Mutational analysis of a nanobody against a UPF0033 domain-containing protein

The target is a UPF0033 domain-containing protein from Desulfuromonadia: MSSSQCKTIDLRGQICPSTLLTALREVNSLKMELKTGDCSLLFLSDNRNSVTHISDAVGSMGYQVTVVKEEDYYRIVVCRQG

The starting nanobody, numbered sequentially rather than by an antibody scheme, is: QVQLVESGGGMVQPGGSLRLSCAASGFTSGMNIMSWVRRAPGKGPEWVSTISSSGRFTSYADSVKGRFTISRDNAKNTLYLQMNSLKPEDTALYYCTAITDEKDGDEYDLENYWGQGTQVTVSS

Backbone model:
């Protein structure tokens, strides 16, 4: 069972590096909730470059990152460390 | 503290090439994701290219794909942008930017740093 989402951040229509900076700041602001597993963080993006860089950077911070392709955008789910 | 200093700009004719450099200093941790952003006269900032901390992942705006190559030399803390097949619409002030984690006292925080920019002018 996945944890409840704390927040959904819609990045569609935006491009790097704004999307990346926003994603990293949101992950940092919810650091305690994410690390304890109380909830997860969801990003929506229609920019593949943003998805790649967000996934790499957030994964490097130790979080579990799952990318799900929808019809015309991506969902990026960030959960606590494994 | 983190400092970013761009160089390599100049005037070049259409079809020419330039290589921009960004000397970086003051990083205190391993995460430093670097980008080039440009600002043409009368326009807002336009993202050009991003490279991951390791250099393993790169990405480009559609307007420069195939013509520009981003790279980095982590031993020298230097970011590069090789610009080929330059067009007049590439005329802009080019900024080096970095998203880093910084230690400030006992904690790390994310910061976004910008250089002062280097001018690229493409005209006949």
């Amino acid at each position: 069972m996945s944890s409840s989402q704390c927040k959904t951040i819609d990045l569609r229509g935006q491009i790097c590096p704004s999307t990346l900076l926003t994603a990293l700041r949101e992950v940092n602001s919810l650091k305690m909730e994410l690390k304890t597993g109380d909830c997860s963080l969801l990003f929506l993006s229609d920019n593949r470059n943003s998805v790649t860089h967000i996934s790499d950077a957030v994964g490097s911070m130790g979080y579990q990152v799952t990318v799900v392709k929808e019809e015309d955008y991506y969902r990026i789910v960030v959960c606590r460390q494994g | 503290q983190v400092q970013l200093v761009e160089s390599g700009g100049g005037m070049v004719q259409p079809g020419g090439s330039l290589r921009l450099s960004c000397a970086a200093s003051g990083f205190t941790s391993g995460m430093n994701i670097m980008s080039w952003v440009r600002r043409a006269p009368g326009k807002g900032p336009e993202w050009v290219s991003t490279i991951s901390s390791s250099g393993r992942f790169t990405s480009y705006a559609d307007s420069v794909k195939g013509r520009f190559t981003i790279s980095r030399d982590n031993a020298k803390n230097t970011l590069y942008l090789q610009m080929n097949s330059l067009k007049p619409e590439d005329t802009a002030l080019y900024y080096c930017t970095a998203i880093t984690d910084e230690k400030d006292g006992d904690e790390y925080d994310l910061e976004n740093y910008w250089g002062q920019g280097t001018q690229v002018t493409v005209s006949s």

All structures and effects described here are computed predictions, and none has been confirmed by experiment.

1. The F57Y+S59E mutant is predicted to be a weaker binder than the starting design, which remains the incumbent, or best design so far. Both positions lie in the binder's CDR2. In the incumbent, F57 rests against target T52 and D56, while S59 contacts target N49 and hydrogen-bonds to target H53. The mutant has no reliable pose, so its contacts cannot be read. A longer, charged glutamate may be unable to reproduce the serine's hydrogen bond, but the tyrosine could also contribute.

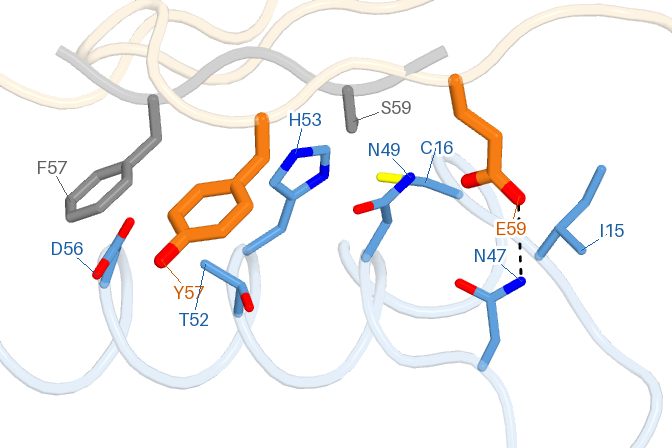
F57Y+S59E is shown near target N49, T52, H53 and D56, with old side chains in gray, new ones in orange and target residues in blue. Dashes in these pictures mark polar contacts in a single prediction; the description keeps to bonds found in a majority of the models.

2. Where D101V is made, predicted affinity climbs sharply. The aspartate, in CDR3, has no stable contact with the target, and the valine only grazes target L24 and M61. More changes elsewhere: binder M31 now packs against target A57 and S60, and binder Y108 hydrogen-bonds to the backbone of target M61. One reading is that removing a charge beside nonpolar target residues lets the surrounding loops settle closer. D101V is carried forward in the new incumbent.

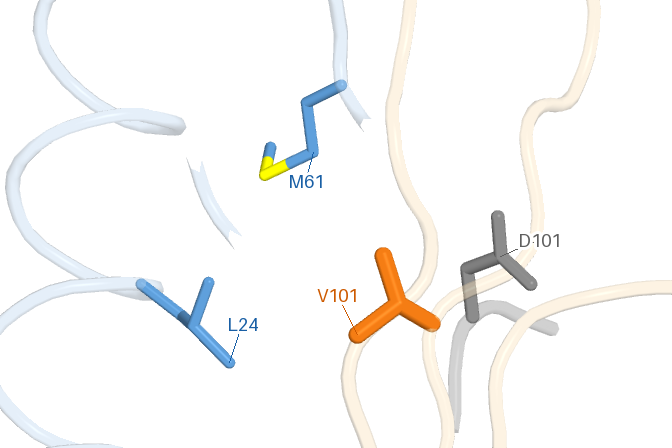
D101V is shown with target L24 and M61.

3. Against the target, I99L+L110V makes for a worse predicted binder. In CDR3, I99 packs against target L20 and L21, and L110 against target L24 and R25. Both replacements keep those partners, and L99 also reaches target L24, so the contacts do not explain the loss. Side-chain shape may matter here, since touching the same residues does not guarantee an equally good fit. Neither mutation is kept.

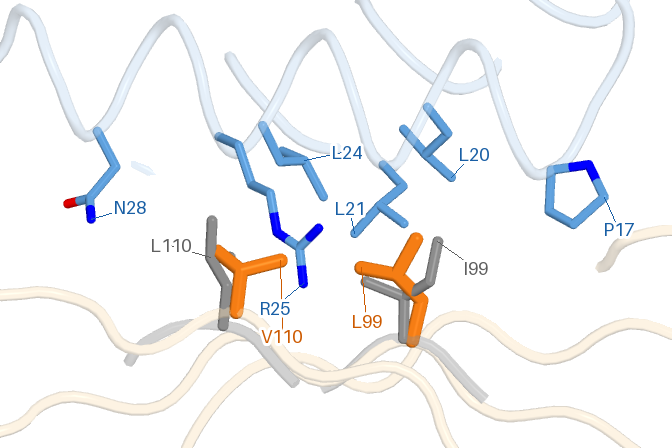
I99L+L110V is shown with target L20, L21, L24 and R25.

4. S59K is a large loss for predicted binding. The incumbent's serine sits against target N49 and hydrogen-bonds to target H53, whereas the lysine mutant cannot be placed on the target with confidence. Glutamate at this position also belongs to a weaker mutant. Because the two carry opposite charges, the likelier lesson is that the site suits a short hydrogen-bonding group better than a long charged one.

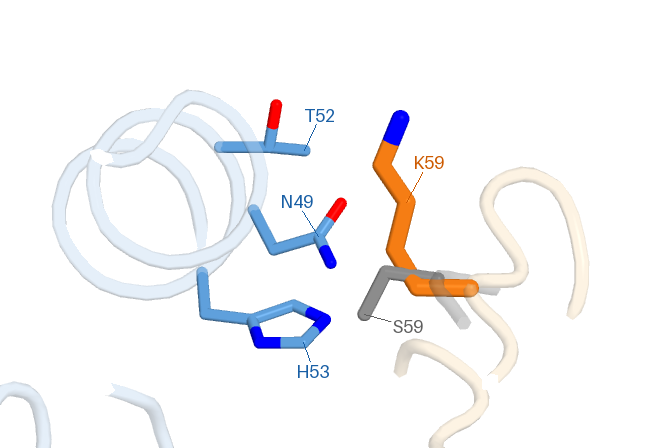
S59K is shown with target N49, T52 and H53.

5. With S52M, predicted binding weakens greatly. Binder S52, in CDR2, only brushes target H53 and D56, yet methionine leaves the complex without a dependable pose. A residue that makes little contact is not necessarily free to change. The serine may occupy a gap too narrow for a longer side chain.

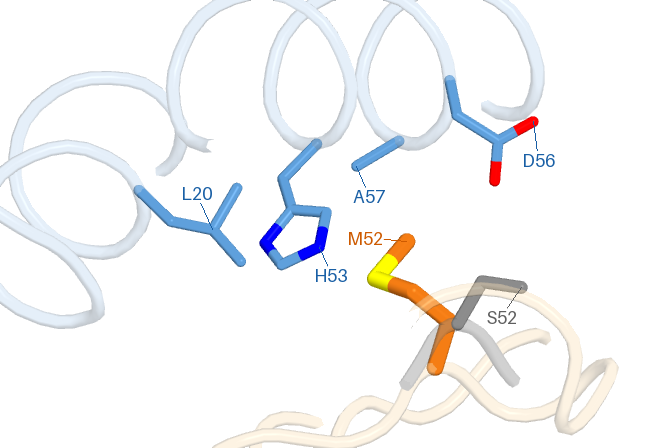
S52M is shown with target L20, H53, D56 and A57.

6. Under I99W+D106Q, predicted binding suffers badly. In the incumbent's CDR3, I99 lies against target L20 and L21, while D106 only skims target K31 and K35. No trustworthy arrangement emerges for the mutant. The bulky indole may crowd the target leucines, and glutamine removes a negative charge near the target lysines, but the two effects cannot be separated.

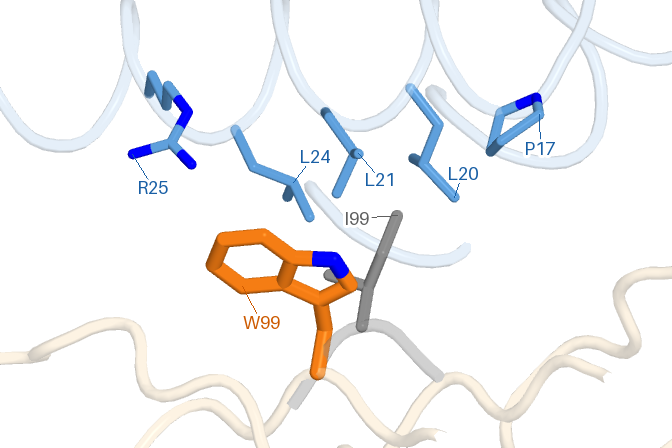
I99W is shown with target P17, L20, L21, L24 and R25.

7. The S52Y mutant is predicted to be a far weaker binder than the incumbent. An aromatic ring replaces the small serine that lightly touches target H53 and D56, and the binder's placement again becomes uncertain. Tyrosine retains a hydroxyl group but fares badly, as methionine does, which points to size as the shared problem.

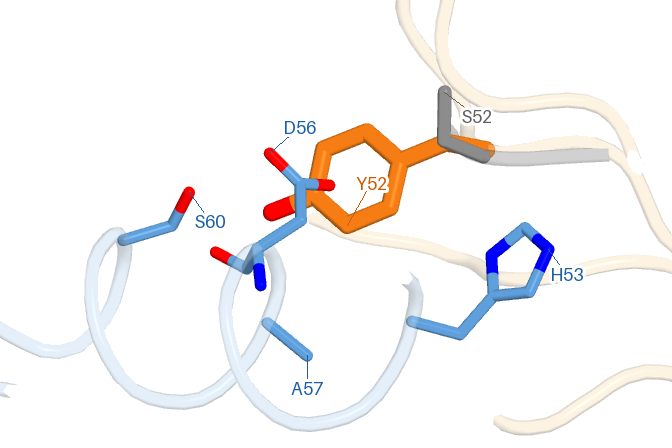
S52Y, laid onto the earlier design's pose, is shown with target H53, D56, A57 and S60.

8. Where F57V+E107G is made, predicted affinity climbs. In CDR2, the phenylalanine packs against target T52 and D56, and the smaller valine shifts to target H53 and D56. In CDR3, E107 leans on target K31, while glycine makes only glancing contact with target N28 and K31. Valine may fit the target helix more closely, or glycine may let CDR3 relax, and neither is tested alone. Both mutations join D101V in the new incumbent.

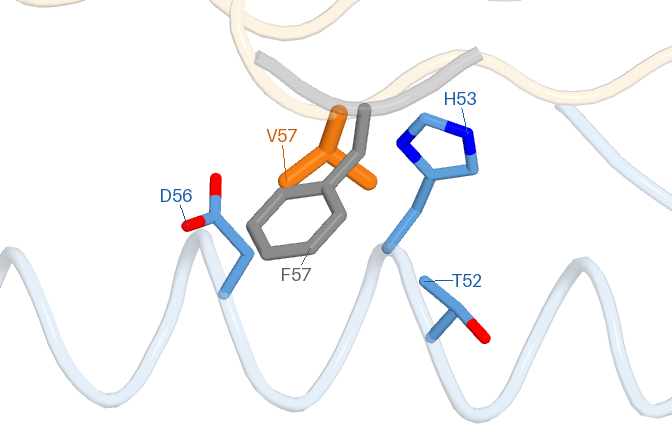
F57V is shown with target T52, H53 and D56.

9. Against the target, M31L makes for an essentially unchanged binder in the prediction. At this CDR1 position, leucine packs against target A57 and S60 just as methionine does. Binder V101 also gains firmer contact with target M61, without a clear benefit. Either medium-sized nonpolar side chain appears able to cover this patch, and the incumbent keeps M31.

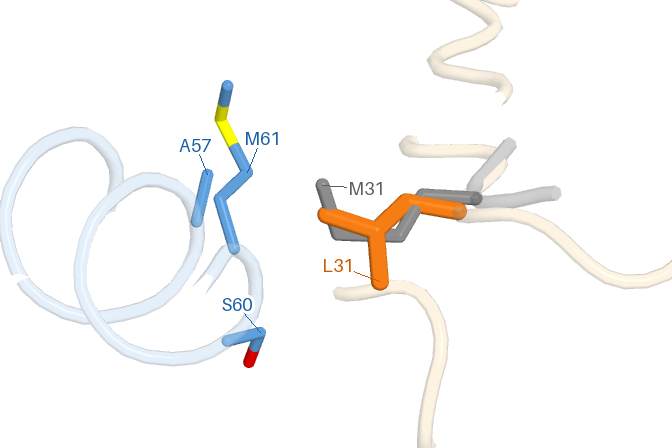
M31L is shown with target A57, S60 and M61.

10. Y108I is predicted to be about neutral for binding. This CDR3 tyrosine packs against target M61, hydrogen-bonds to that residue's backbone, and uses its own backbone to bond with target N28. Isoleucine loses the bond to target M61 but keeps the one to target N28 and packs against both residues. Binder L110 also gains contact with target L21. The added packing plausibly offsets the lost hydrogen bond, and Y108 stays.

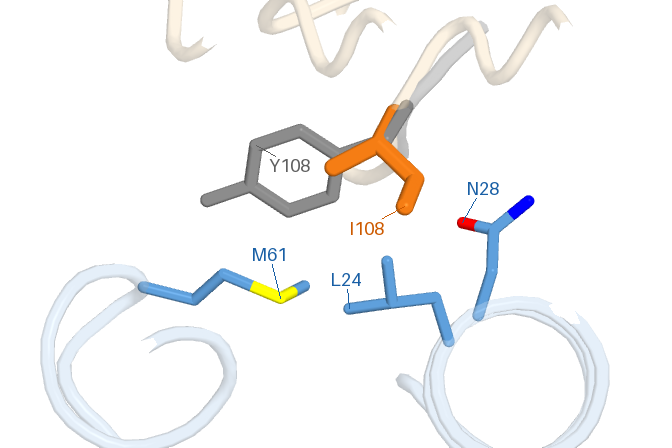
Y108I is shown with target L24, N28 and M61.

11. With M31N+L110M, predicted binding weakens. Binder M31 covers target A57 and S60, whereas asparagine finds no lasting contact. Binder M110 retains the leucine's partners, target L24 and R25, and adds target N28, while the backbone of binder D106 gains a hydrogen bond to target K35. Since leucine is tolerated at position 31, losing nonpolar packing there is a reasonable explanation, although L110M may carry a cost of its own.

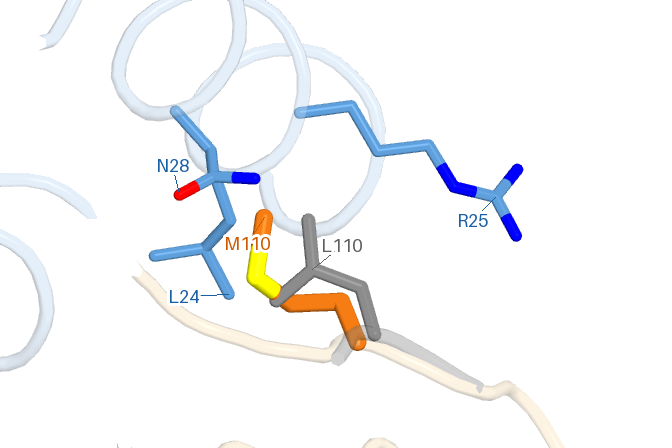
L110M is shown with target L24, R25 and N28.

12. In the case of S35T+S52I, predicted binding suffers severely. In CDR1, S35 grazes target P17, and threonine only grazes target C16 and P17. Binder I52 packs against target D56, which the serine merely brushes. Around it the interface shifts: binder V57 loses its packing with target H53, and binder S59 loses its packing with target N49. New contacts from binder W47 to target H53 and from the binder D106 backbone to target K35 do not compensate. This fits the idea that bulk at position 52 displaces its neighbors, though S35T cannot be cleared.

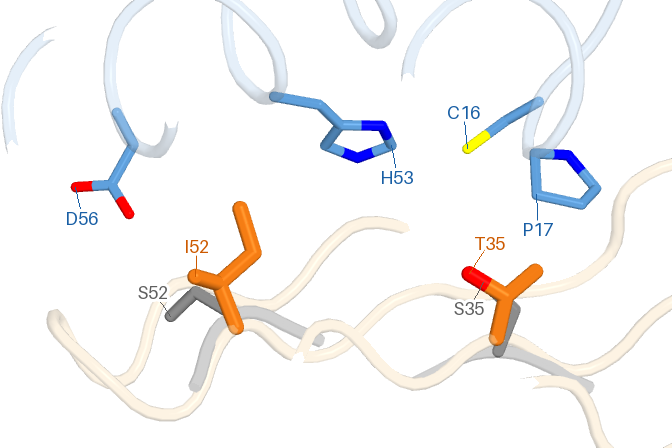
S35T+S52I is shown with target C16, P17, H53 and D56.

13. The S52L+T58L mutant is expected to bind far more weakly than the incumbent. Both original CDR2 residues make only faint contact, S52 with target H53 and D56, and T58 with target H53. The mutant yields no convincing pose. The role of T58L is unresolved, but leucine joins methionine, tyrosine and isoleucine as a larger residue at position 52 that accompanies a large predicted loss.

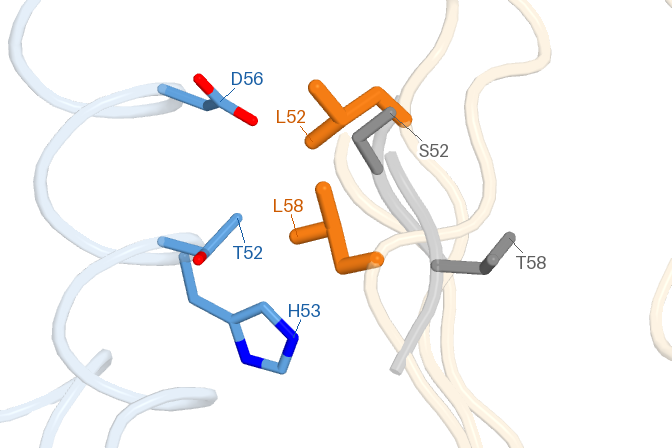
S52L+T58L is shown with target T52, H53 and D56.

14. Where V57R+L110M is made, modelled affinity falls. Binder V57 packs against target H53 and D56, while arginine moves to target T52 and D56 and shows no salt bridge despite the aspartate's opposite charge. Binder M110 again adds target N28 to the contacts with target L24 and R25. Leaving target H53 may be costly, but L110M now appears in two weaker mutants and could share the blame.

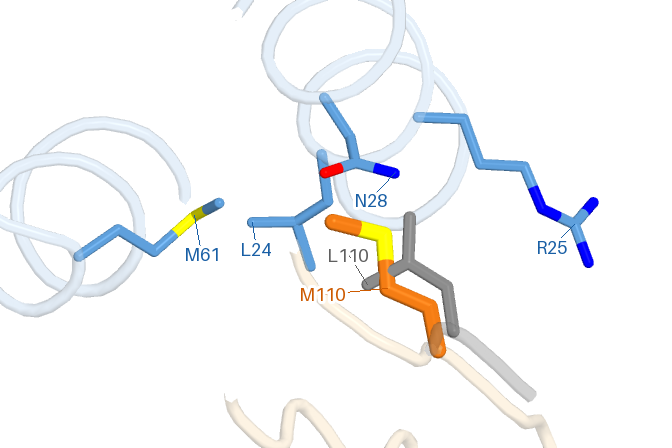
L110M is shown with target L24, R25, N28 and M61.

15. Against the target, I99T makes for a worse binder in the prediction. Isoleucine packs against target L20 and L21, whereas threonine only skims target L21 and L24. Binder V101 gains packing with target M61 and binder D106 forms a salt bridge with target K35, but these do not make up the difference. Threonine keeps the branched shape while being shorter and polar, which suggests that the target leucines need a fuller nonpolar partner.

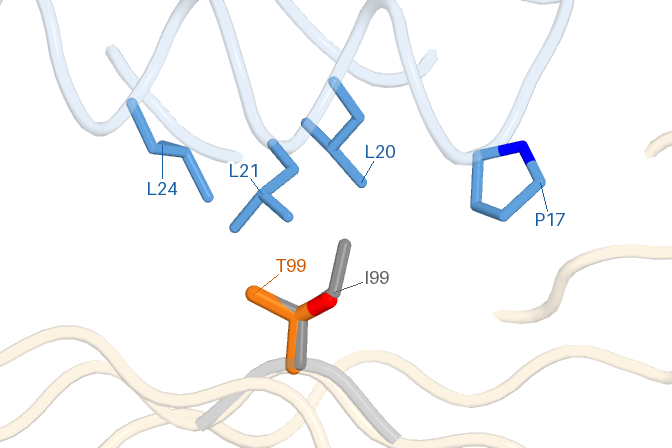
I99T is shown with target P17, L20, L21 and L24.

16. V57N+I99L is a large loss for computed binding. Asparagine gives up the valine's contacts with target H53 and D56 and packs only against target T52. Binder L99 again adds target L24 to target L20 and L21, but binder N112 loses its contact with target L21. A polar residue at 57 and an altered shape at 99 may weaken the CDR2 and CDR3 patches together, though their shares are unknown.

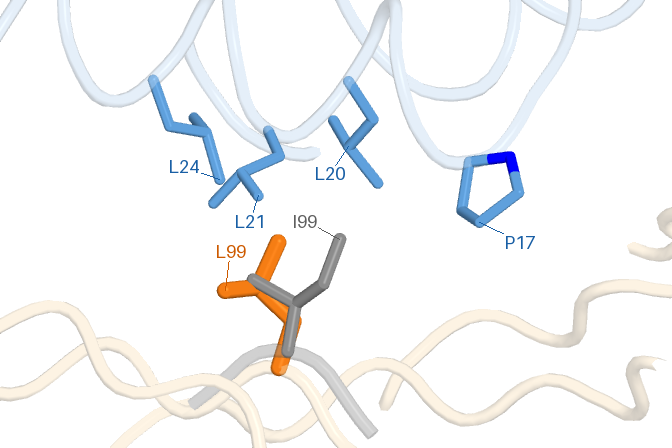
I99L is shown with target P17, L20, L21 and L24.

17. With V57I+L110I, predicted binding improves. Binder I57 keeps the valine's partners, target H53 and D56, while offering a little more nonpolar surface. Binder I110 keeps the leucine's packing with target L24 and R25, adds target N28, and forms a hydrogen bond from its backbone to target R25. These conservative changes seem to refine an existing fit, although either could account for the gain. Both pass into the new incumbent.

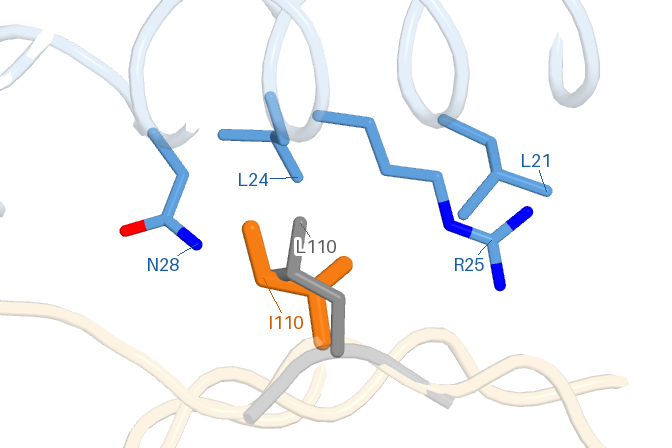
L110I is shown with target L21, L24, R25 and N28.

18. Under T50R+I110L, predicted binding suffers heavily. In CDR2, T50 packs against target H53, and arginine keeps that contact, reaches target L20 and hydrogen-bonds to the backbone of target P17. The backbone of binder Y60 also bonds to target N49, and binder V101 packs against target M61. Returning to leucine at 110 removes the packing with target N28 and the hydrogen bond to target R25. Because earlier incumbents tolerate L110, burying a large charged residue at 50 is a plausible further cost, but it is not isolated. Neither mutation is kept.

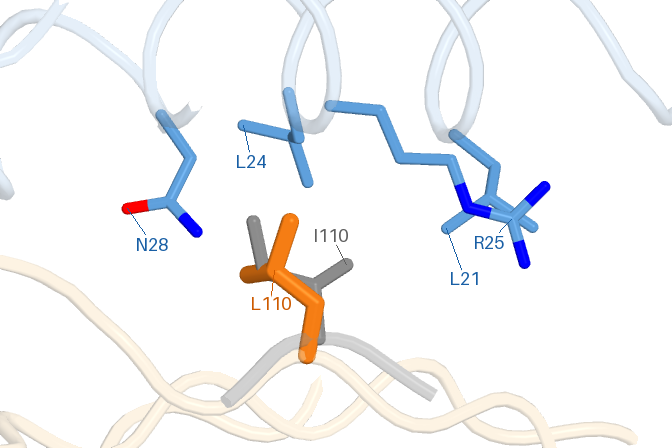
I110L is shown with target L21, L24, R25 and N28.

The best design overall is mutant 17, which differs from the start by F57I+D101V+E107G+L110I. It has a confidently modelled interface and is predicted to bind far better than the starting nanobody.

Its sequence is: QVQLVESGGGMVQPGGSLRLSCAASGFTSGMNIMSWVRRAPGKGPEWVSTISSSGRITSYADSVKGRFTISRDNAKNTLYLQMNSLKPEDTALYYCTAITVEKDGDGYDIENYWGQGTQVTVSS

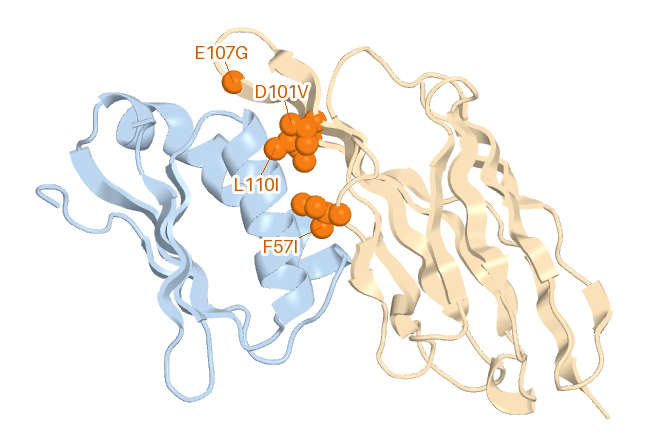
The whole final complex is shown with the target in pale blue, the binder in pale orange and the side chains that differ from the start as orange spheres.

Along the target helix bearing L20, L21, L24, R25 and N28, the predictions favor branched nonpolar side chains from CDR3, with isoleucine at binder positions 99 and 110 and support from binder N112. Near target L24 and M61, they strongly favor valine over aspartate at binder position 101, the only gain traced to a single mutation. Binder position 108 accepts tyrosine or isoleucine against target M61, and position 31 accepts methionine or leucine against target A57 and S60. Binder G107 belongs to an improving pair, and the backbone of neighboring D106 bonds to target K35.

Around target N49, H53 and D56, the predictions favor a compact CDR2, with threonine at 50, serine at 52, valine or isoleucine at 57, and a hydrogen-bonding serine at 59. Binder I33, S35 and framework W47 complete the interface over target C16, P17, L20 and N49, although alternatives at 33 and 47 are untested. The clearest things to avoid are bulk at binder position 52, a long charged residue at 59 and a short polar one at 99. On the weaker evidence of paired mutations, the predictions also disfavor arginine at 50, asparagine at 31, polar residues at 57, leucine or tryptophan at 99, and methionine at 110. Extra contacts appear in many weaker mutants, so a close fit seems to matter more than the number of target residues touched.